# Fitting a minibinder to a Bacillota glycosyltransferase

A beta strand offers backbone groups that need hydrogen-bond partners, while nonpolar side chains around it need shelter from water. This site on a glycosyltransferase from Bacillota presents both, with charged and polar loops at its margins. The chemical problem is to accommodate this mixture with one 93-residue minibinder. All structures here are computer models, and all binding outcomes are predictions from them, not measurements.

The target sequence, which may be one domain of the enzyme: MDKLVAAIVVTYNRKNLLLENIECLKQQSESDKLDIIIIDNASTDGTESALQPYILDKSIIYINTGSNLGGAGGFNFGISYAAKNNINIYG

The starting binder: MKKSKRYIIGAPVYLDPENTSREDGLKTIEVLTDWLKSQDFEPEVTEELLKFFEKYYKKFKEAKSKEELQKIDEEFQEKFNKMQLEILKKILN

The predicted pose of the binder on its target:
Amino acid sequence: MDKLVAAIVVTYNRKNLLLENIECLKQQSESDKLDIIIIDNASTDGTESALQPYILDKSIIYINTGSNLGGAGGFNFGISYAAKNNINIYG
Amino acid sequence: MKKSKRYIIGAPVYLDPENTSREDGLKTIEVLTDWLKSQDFEPEVTEELLKFFEKYYKKFKEAKSKEELQKIDEEFQEKFNKMQLEILKKILN
């Protein structure tokens, strides 16, 4: 289901700030209006493990890019993902 | 409903400040500018974000040290995060 907003969050080794941001985003949204898409540029600080509750309850979409693509690469990845899924759902 | 407009917001970029580079900062702003042009925000919101991006593009371009780049990047991320959350709140409420 294509939701009203996709929030693209690019992260690298900022586990605690990321968790705070996810909770802030969840406060802004009913689950049927917002996709929270986490683009993890291969963090090594336990980010993926910390996100497991959110992944399992499907409150976020989590993608590990496998390398540090920088802000530009991560954001491009997230934008392309969100745009592609929007087109596919309504096309 | 046959077609709906889906907003894509650029949420905060949480990068390792010790690995901040001029090239990544400039490219990130270029990507964000293209993203902004693809959105249908109010003209006032679009203009504010464009001015913000232009300000930081110049700061990244003119920075003279890695320490300065790190400070600029942290400031950019903090301020951009606040602007994006405000936009999200308006869209959802």

Each step edits the running best, initially the starting binder. Target residues are introduced by the word "target"; all others belong to the binder.

## Step 1: M1D/I9M/V31I/N81K

Problem: Is the M1D/I9M/V31I/N81K variant expected to keep, gain or lose binding?

Solution: It is likely to lose binding, so the starting design stays. In the binder's strand, M9 retains isoleucine's backbone hydrogen bonds and contact with target V5, but loses target A7. Flexible methionine may fit less snugly than a branched side chain. The other edits leave their contacts unchanged, though they could share the blame.

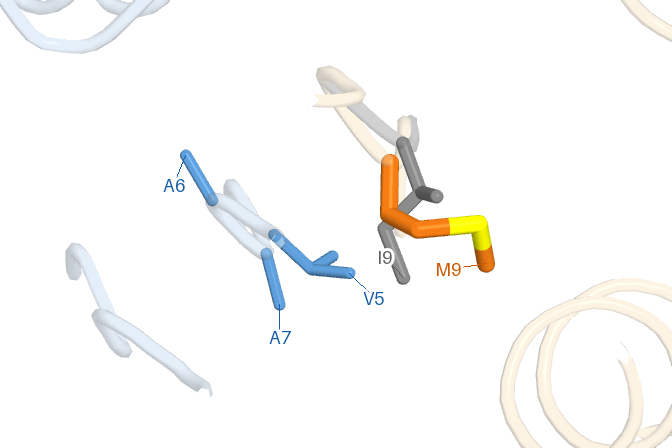
I9M beside target V5, A6 and A7, with the old side chain gray, the new one orange and target residues blue. Here and below, any dashes link polar atoms that lie close in one sampled model; only those that persist from model to model count as bonds in the text.

## Step 2: A11I/V13L/L15N/F52L

Problem: Is A11I/V13L/L15N/F52L predicted to make the binder stickier?

Solution: Yes, it is predicted to be stickier, and becomes the running best. I11 reaches target V9 and L25 and adds backbone pairing with target V10. L13 settles against target V9, L17, L18 and N21, its backbone bonding to target V10, T11 and Y12. N15 pairs with target Y12, while position 52 stays off the interface. Larger nonpolar side chains plausibly secure the paired strands, but no edit is tested alone.

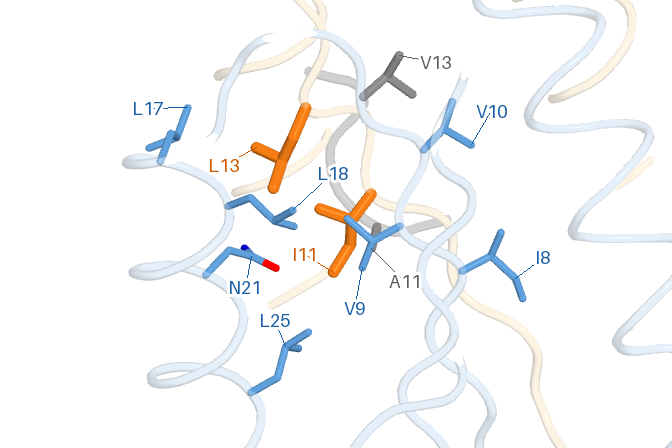
V13L and A11I among target V9, V10, L17, L18, N21 and L25.

## Step 3: K5R/I11K

Problem: True or false: compared with the running best, K5R/I11K changes predicted binding very little.

Solution: False; predicted binding deteriorates, and the edits are dropped. K11 keeps isoleucine's contacts, but brings a charge beside nonpolar target V9 and L25, where shedding water is probably costly. The loop edit K5R also gives up contact with target Y90.

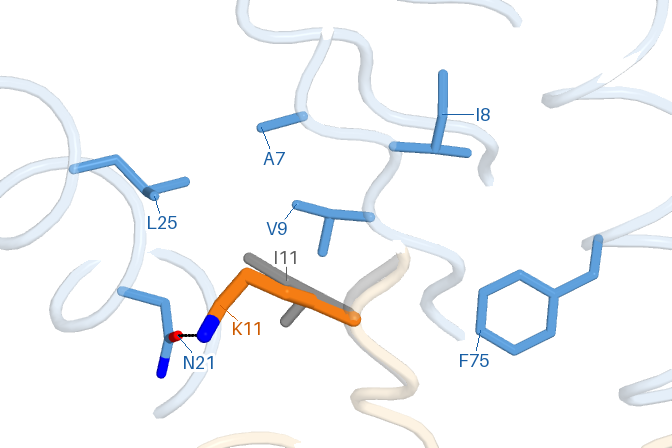
I11K near target I8, V9, N21 and L25.

## Step 4: R6I/L13W

Problem: Should we expect R6I/L13W to keep, gain or lose binding?

Solution: Expect it to lose binding; the running best stands. I6 cannot reproduce arginine's salt bridge to target D35. W13 rests against target R14, abandoning leucine's nonpolar neighbors and backbone bonds, perhaps because its ring is too bulky. Either edit could explain the loss.

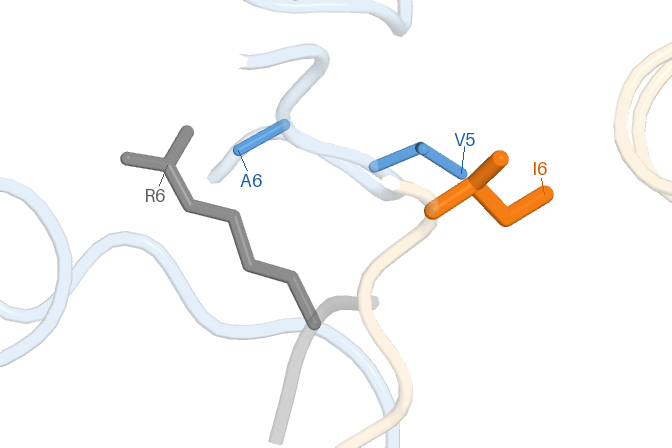
R6I beside target V5 and A6, with the old binder laid onto the new pose.

## Step 5: D16M

Problem: Does D16M make the binder stickier in the model?

Solution: Yes, it is modelled as stickier, and is carried forward. Loop residue D16 lies against target Y12 and hydrogen-bonds to target N68, whereas M16 finds no lasting partner. The contacts do not explain this gain. One possibility is that partly burying aspartate's charge costs more than its hydrogen bond repays.

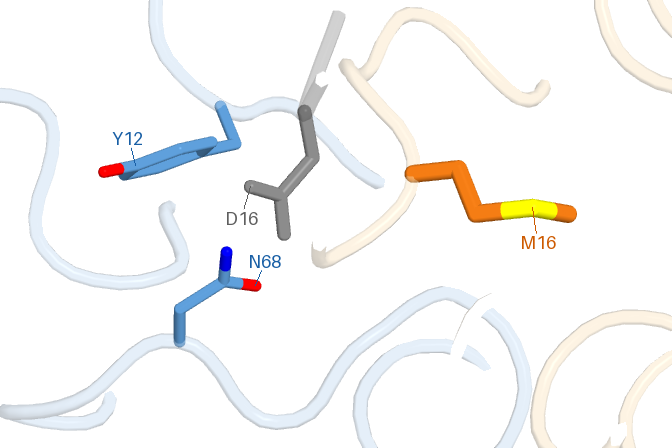
D16M with target Y12 and N68.

## Step 6: R6L/Y7F/P17F/L92E

Problem: True or false: R6L/Y7F/P17F/L92E has little effect on computed binding.

Solution: False; computed binding deteriorates sharply, and the set is discarded. L6 forfeits the salt bridge to target D35, and F7 loses backbone pairing with target L4 and A6. The binder shifts, suggesting that this end of its strand has loosened. E92 gains a hydrogen bond to target S29, while F17 has no stable contact.

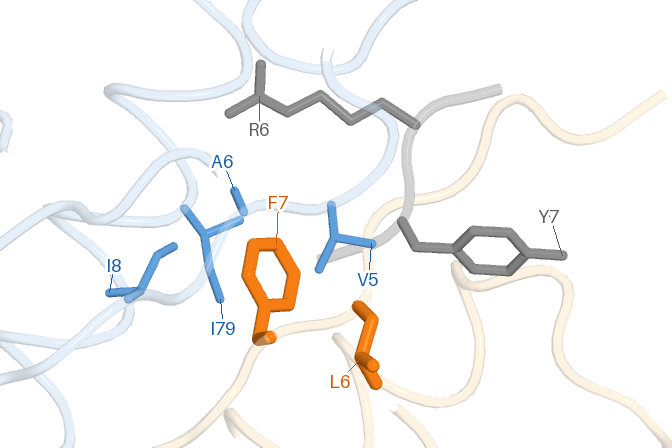
R6L and Y7F near target V5, A6, I8 and I79, with the old binder laid onto the new pose.

## Step 7: P12R/L32Y

Problem: Is P12R/L32Y likely to keep, gain or lose binding?

Solution: It is likely to lose a great deal, and is rejected. P12 and L32 both lie against target F75. Y32 preserves that contact, but R12 loses it and only grazes target V10 and G71. Proline's compact ring probably suits this aromatic surface better than a long, charged chain, although tyrosine's bulk may also matter.

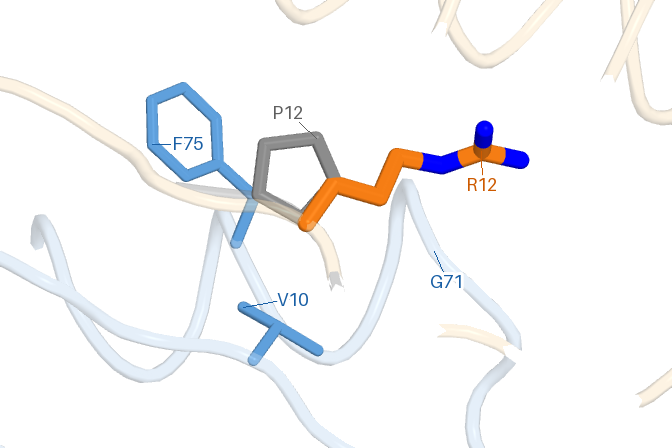
P12R with target V10, G71 and F75.

## Step 8: K27E/K61E

Problem: Is the binder expected to be stickier with K27E/K61E?

Solution: No, it is expected to be about equally sticky, so the running best stays. In the first helix, E27 makes lighter contact with target A72 than lysine does, and position 61 remains off the interface. Neither positive charge appears essential.

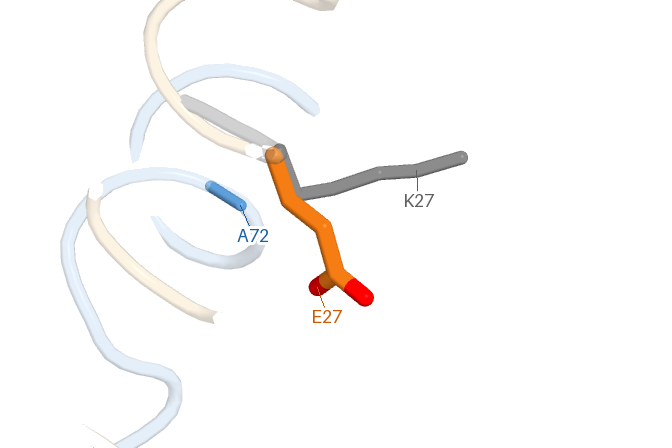
K27E beside target A72.

## Step 9: K5R/R6L/I8Y/P17V

Problem: True or false: K5R/R6L/I8Y/P17V leaves predicted binding nearly unchanged.

Solution: False; predicted binding deteriorates greatly, and nothing is kept. L6 again removes the salt bridge, while Y8 trades target A82 for target A6, I8 and I79. R5 and V17 only brush the surface. The binder moves, and L13 loses backbone bonds to target T11 and Y12, suggesting that disruption can travel along the strand.

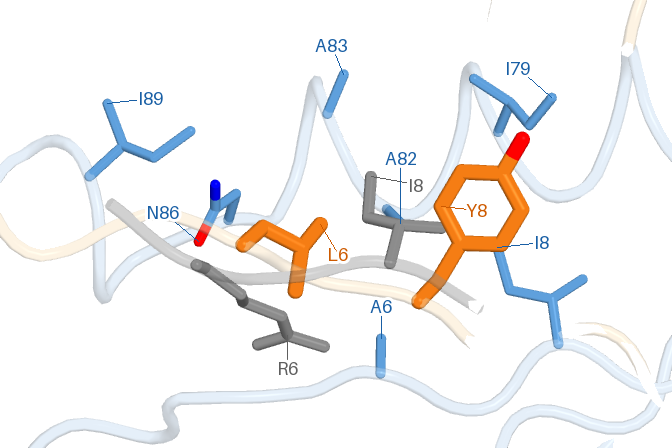
R6L and I8Y among target A6, I8, I79, A82 and N86.

## Step 10: K5G/R6Y/Y7M/I8M

Problem: Would you expect K5G/R6Y/Y7M/I8M to keep, gain or lose binding?

Solution: It is likely to keep it, without replacing the running best. Y6 substitutes a hydrogen bond for the salt bridge to target D35 and retains arginine's other neighbors. M7 preserves backbone pairing, M8 spreads onto target I8, I79 and A83, and G5 remains peripheral. Tyrosine's reach and polar tip may let it stand in for arginine.

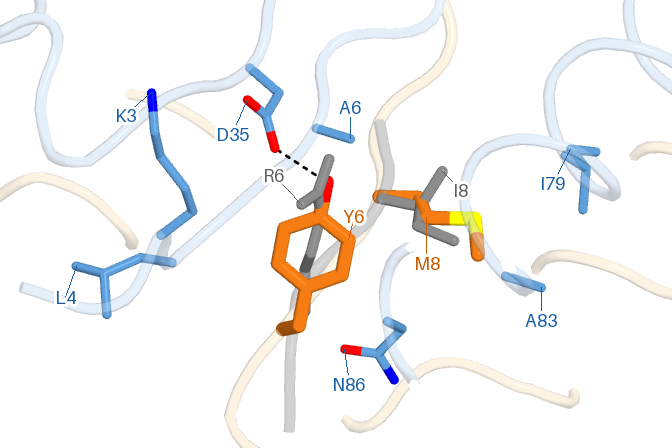
R6Y and I8M with target L4, A6, D35, I79, A83 and N86.

## Step 11: S4W/R6E/N15P/L88Y

Problem: Does S4W/R6E/N15P/L88Y make the modelled binder stickier?

Solution: No, it is predicted to be far less sticky, and is dropped despite new contacts from W4 and Y88. E6 loses the salt bridge and may be repelled by target D35. P15, lacking a backbone NH, no longer pairs with target Y12 and also loses asparagine's hydrogen bond to target R14. These losses plausibly outweigh the added aromatic surface.

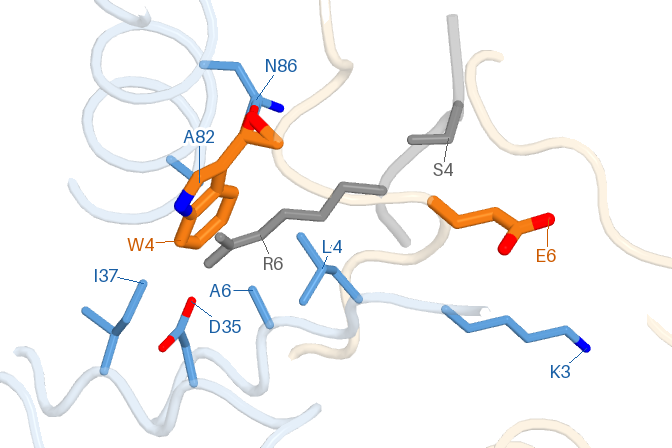
R6E and S4W near target L4, A6, D35 and N86.

## Step 12: I11T/N15G/K27E/V31I

Problem: True or false: I11T/N15G/K27E/V31I makes little difference to computed binding.

Solution: False; computed binding deteriorates steeply, and the running best holds. T11 loses isoleucine's nonpolar contacts and backbone pairing, G15 lets go of target Y12, and L13 between them sheds backbone bonds. A smaller polar side chain and a flexible glycine may together loosen the strand. Contacts at positions 27 and 31 change less.

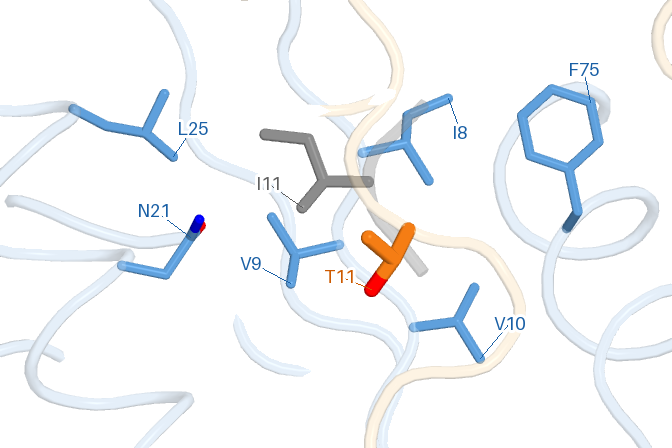
I11T beside target I8, V9, V10 and L25.

## Step 13: L88V/L92I

Problem: Is L88V/L92I predicted to keep, gain or lose binding?

Solution: It is predicted to lose binding heavily, so both leucines stay. In the last helix, L88 reaches target V5 and L34, whereas shorter V88 merely skims target V5. I92 moves from target Q28 to target K33 and L34. Lost reach may matter, as may the poorer helix-forming tendency of beta-branched residues.

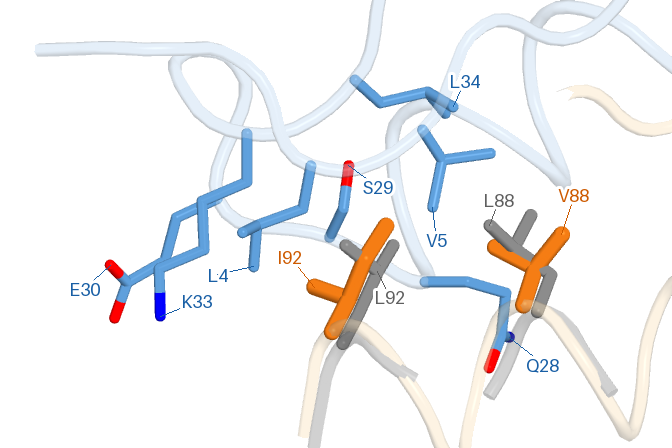
L92I and L88V with target V5, Q28, K33 and L34.

## Step 14: I11N/L85M

Problem: Should I11N/L85M be expected to make the binder stickier?

Solution: No, it is computed to be less sticky, and is set aside. N11 keeps backbone pairing and gains a hydrogen bond to target N21, but loses target L25. M85 makes firmer contact with target C24 and L25 than leucine does. Placing an amide in nonpolar surroundings is the likelier cost.

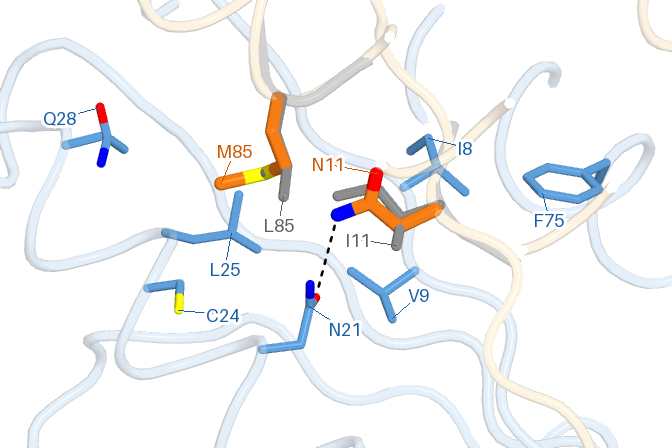
I11N and L85M near target V9, N21, C24 and L25.

## Step 15: M1F/I11T/K27V/L92Y

Problem: True or false: M1F/I11T/K27V/L92Y changes modelled binding very little.

Solution: False; modelled binding deteriorates severely, and the edits are discarded. T11 loses target L25 and pairing with target V10, while L13 again sheds backbone bonds. F1 and V27 have no lasting partners, though Y92 hydrogen-bonds to the backbone of target K33 and L34. The resemblance to step 12 implicates threonine without isolating it.

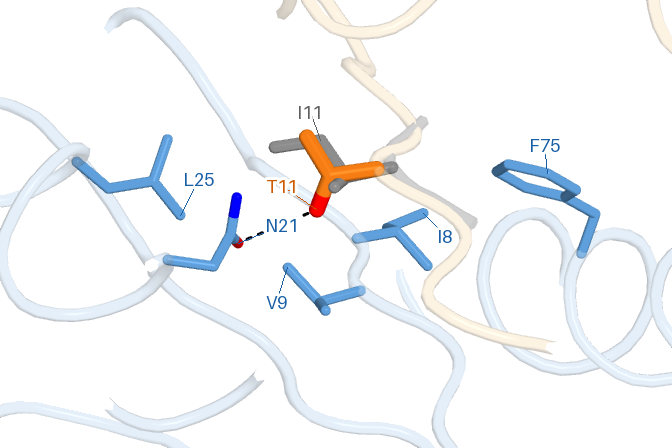
I11T with target I8, V9, N21 and L25.

## Step 16: K5L

Problem: Is the K5L variant expected to keep, gain or lose binding?

Solution: It is likely to keep it, and the running best is unchanged. Lysine and leucine alike only graze target L4. Neighboring R6 loses its salt bridge to target D35 without an evident penalty, suggesting that arginine contributes more than charge pairing.

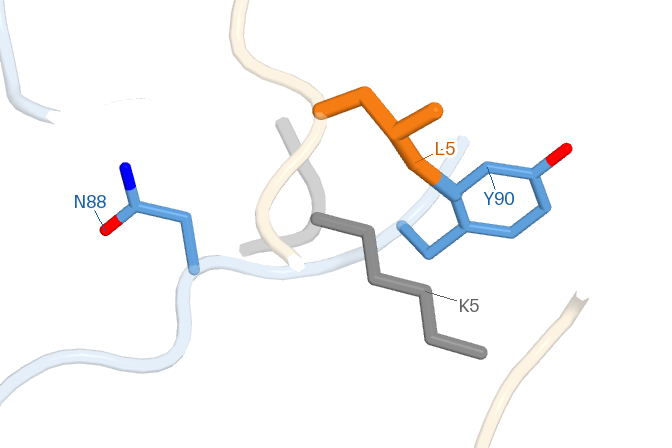
K5L with target N88 and Y90.

## Step 17: G10P/L85M

Problem: Is G10P/L85M predicted to make the binder stickier?

Solution: Yes, it is predicted to be stickier, and becomes the running best. Where glycine offers almost no contact, P10 sets a nonpolar ring against target F75 and I79, and may also stiffen the chain. M85 engages target L25 as I11 releases it, and M16 now meets target Y12. L85M also appears in the losing step 14, so proline is a tempting explanation, but neither edit is isolated.

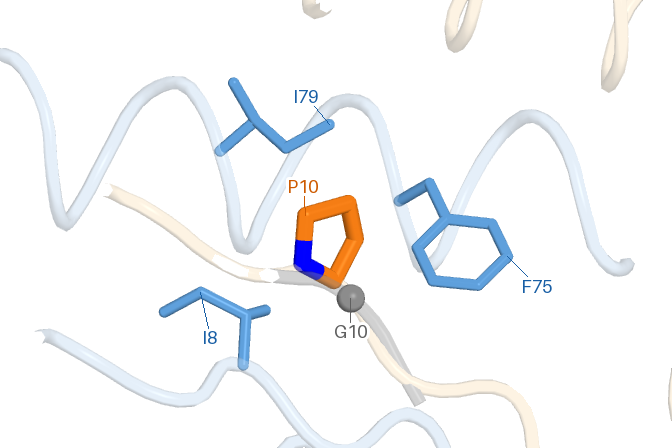
G10P beside target I8, F75 and I79.

## Step 18: W35V

Problem: True or false: compared with the running best, W35V changes predicted binding very little.

Solution: True; predicted binding is about the same, and W35 stays. Valine still reaches target I79 from the first helix, so the large indole ring seems unnecessary for this contact.

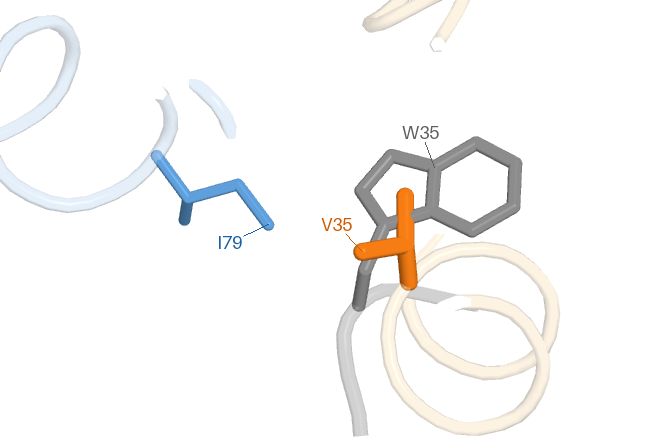
W35V beside target I79.

## The final design

The overall best comes from step 17 and carries G10P/A11I/V13L/L15N/D16M/F52L/L85M. It is predicted to bind far better than the start, with a confidently modelled interface.

Its sequence: MKKSKRYIIPIPLYNMPENTSREDGLKTIEVLTDWLKSQDFEPEVTEELLKLFEKYYKKFKEAKSKEELQKIDEEFQEKFNKMQMEILKKILN

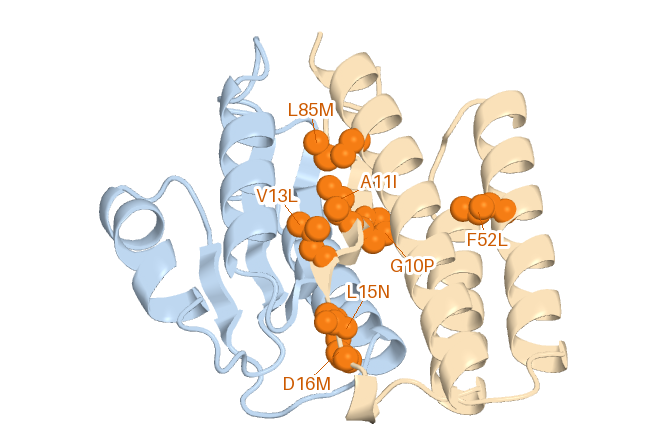
The whole final complex, with the target pale blue, the binder pale orange and side chains that differ from the start as orange spheres.

## What this target wants

The predictions favor a binder strand whose backbone pairs with the target through positions 7, 9, 11, 13 and 15. Along it, they favor aliphatic I9, I11 and L13, compact P10 and P12 against target F75, and N15 followed by methionine rather than aspartate. Position 6 appears to need a long side chain with a polar tip that can reach target D35, such as arginine or tyrosine.

The helices supply nonpolar cover on either side: V31 and L32 against target F75, M85 against target L25, and L88 and L92 against target V5. Positions 5, 27, 35 and 61 tolerate at least some change.

Although most edits are tested in groups, the predictions argue against polar or charged residues at 11, aliphatic or acidic residues at 6, arginine at 12, tryptophan at 13, proline or glycine at 15, and beta-branched replacements at 88 and 92 together. Above all, they favor keeping the strand paired over collecting extra contacts at its margins.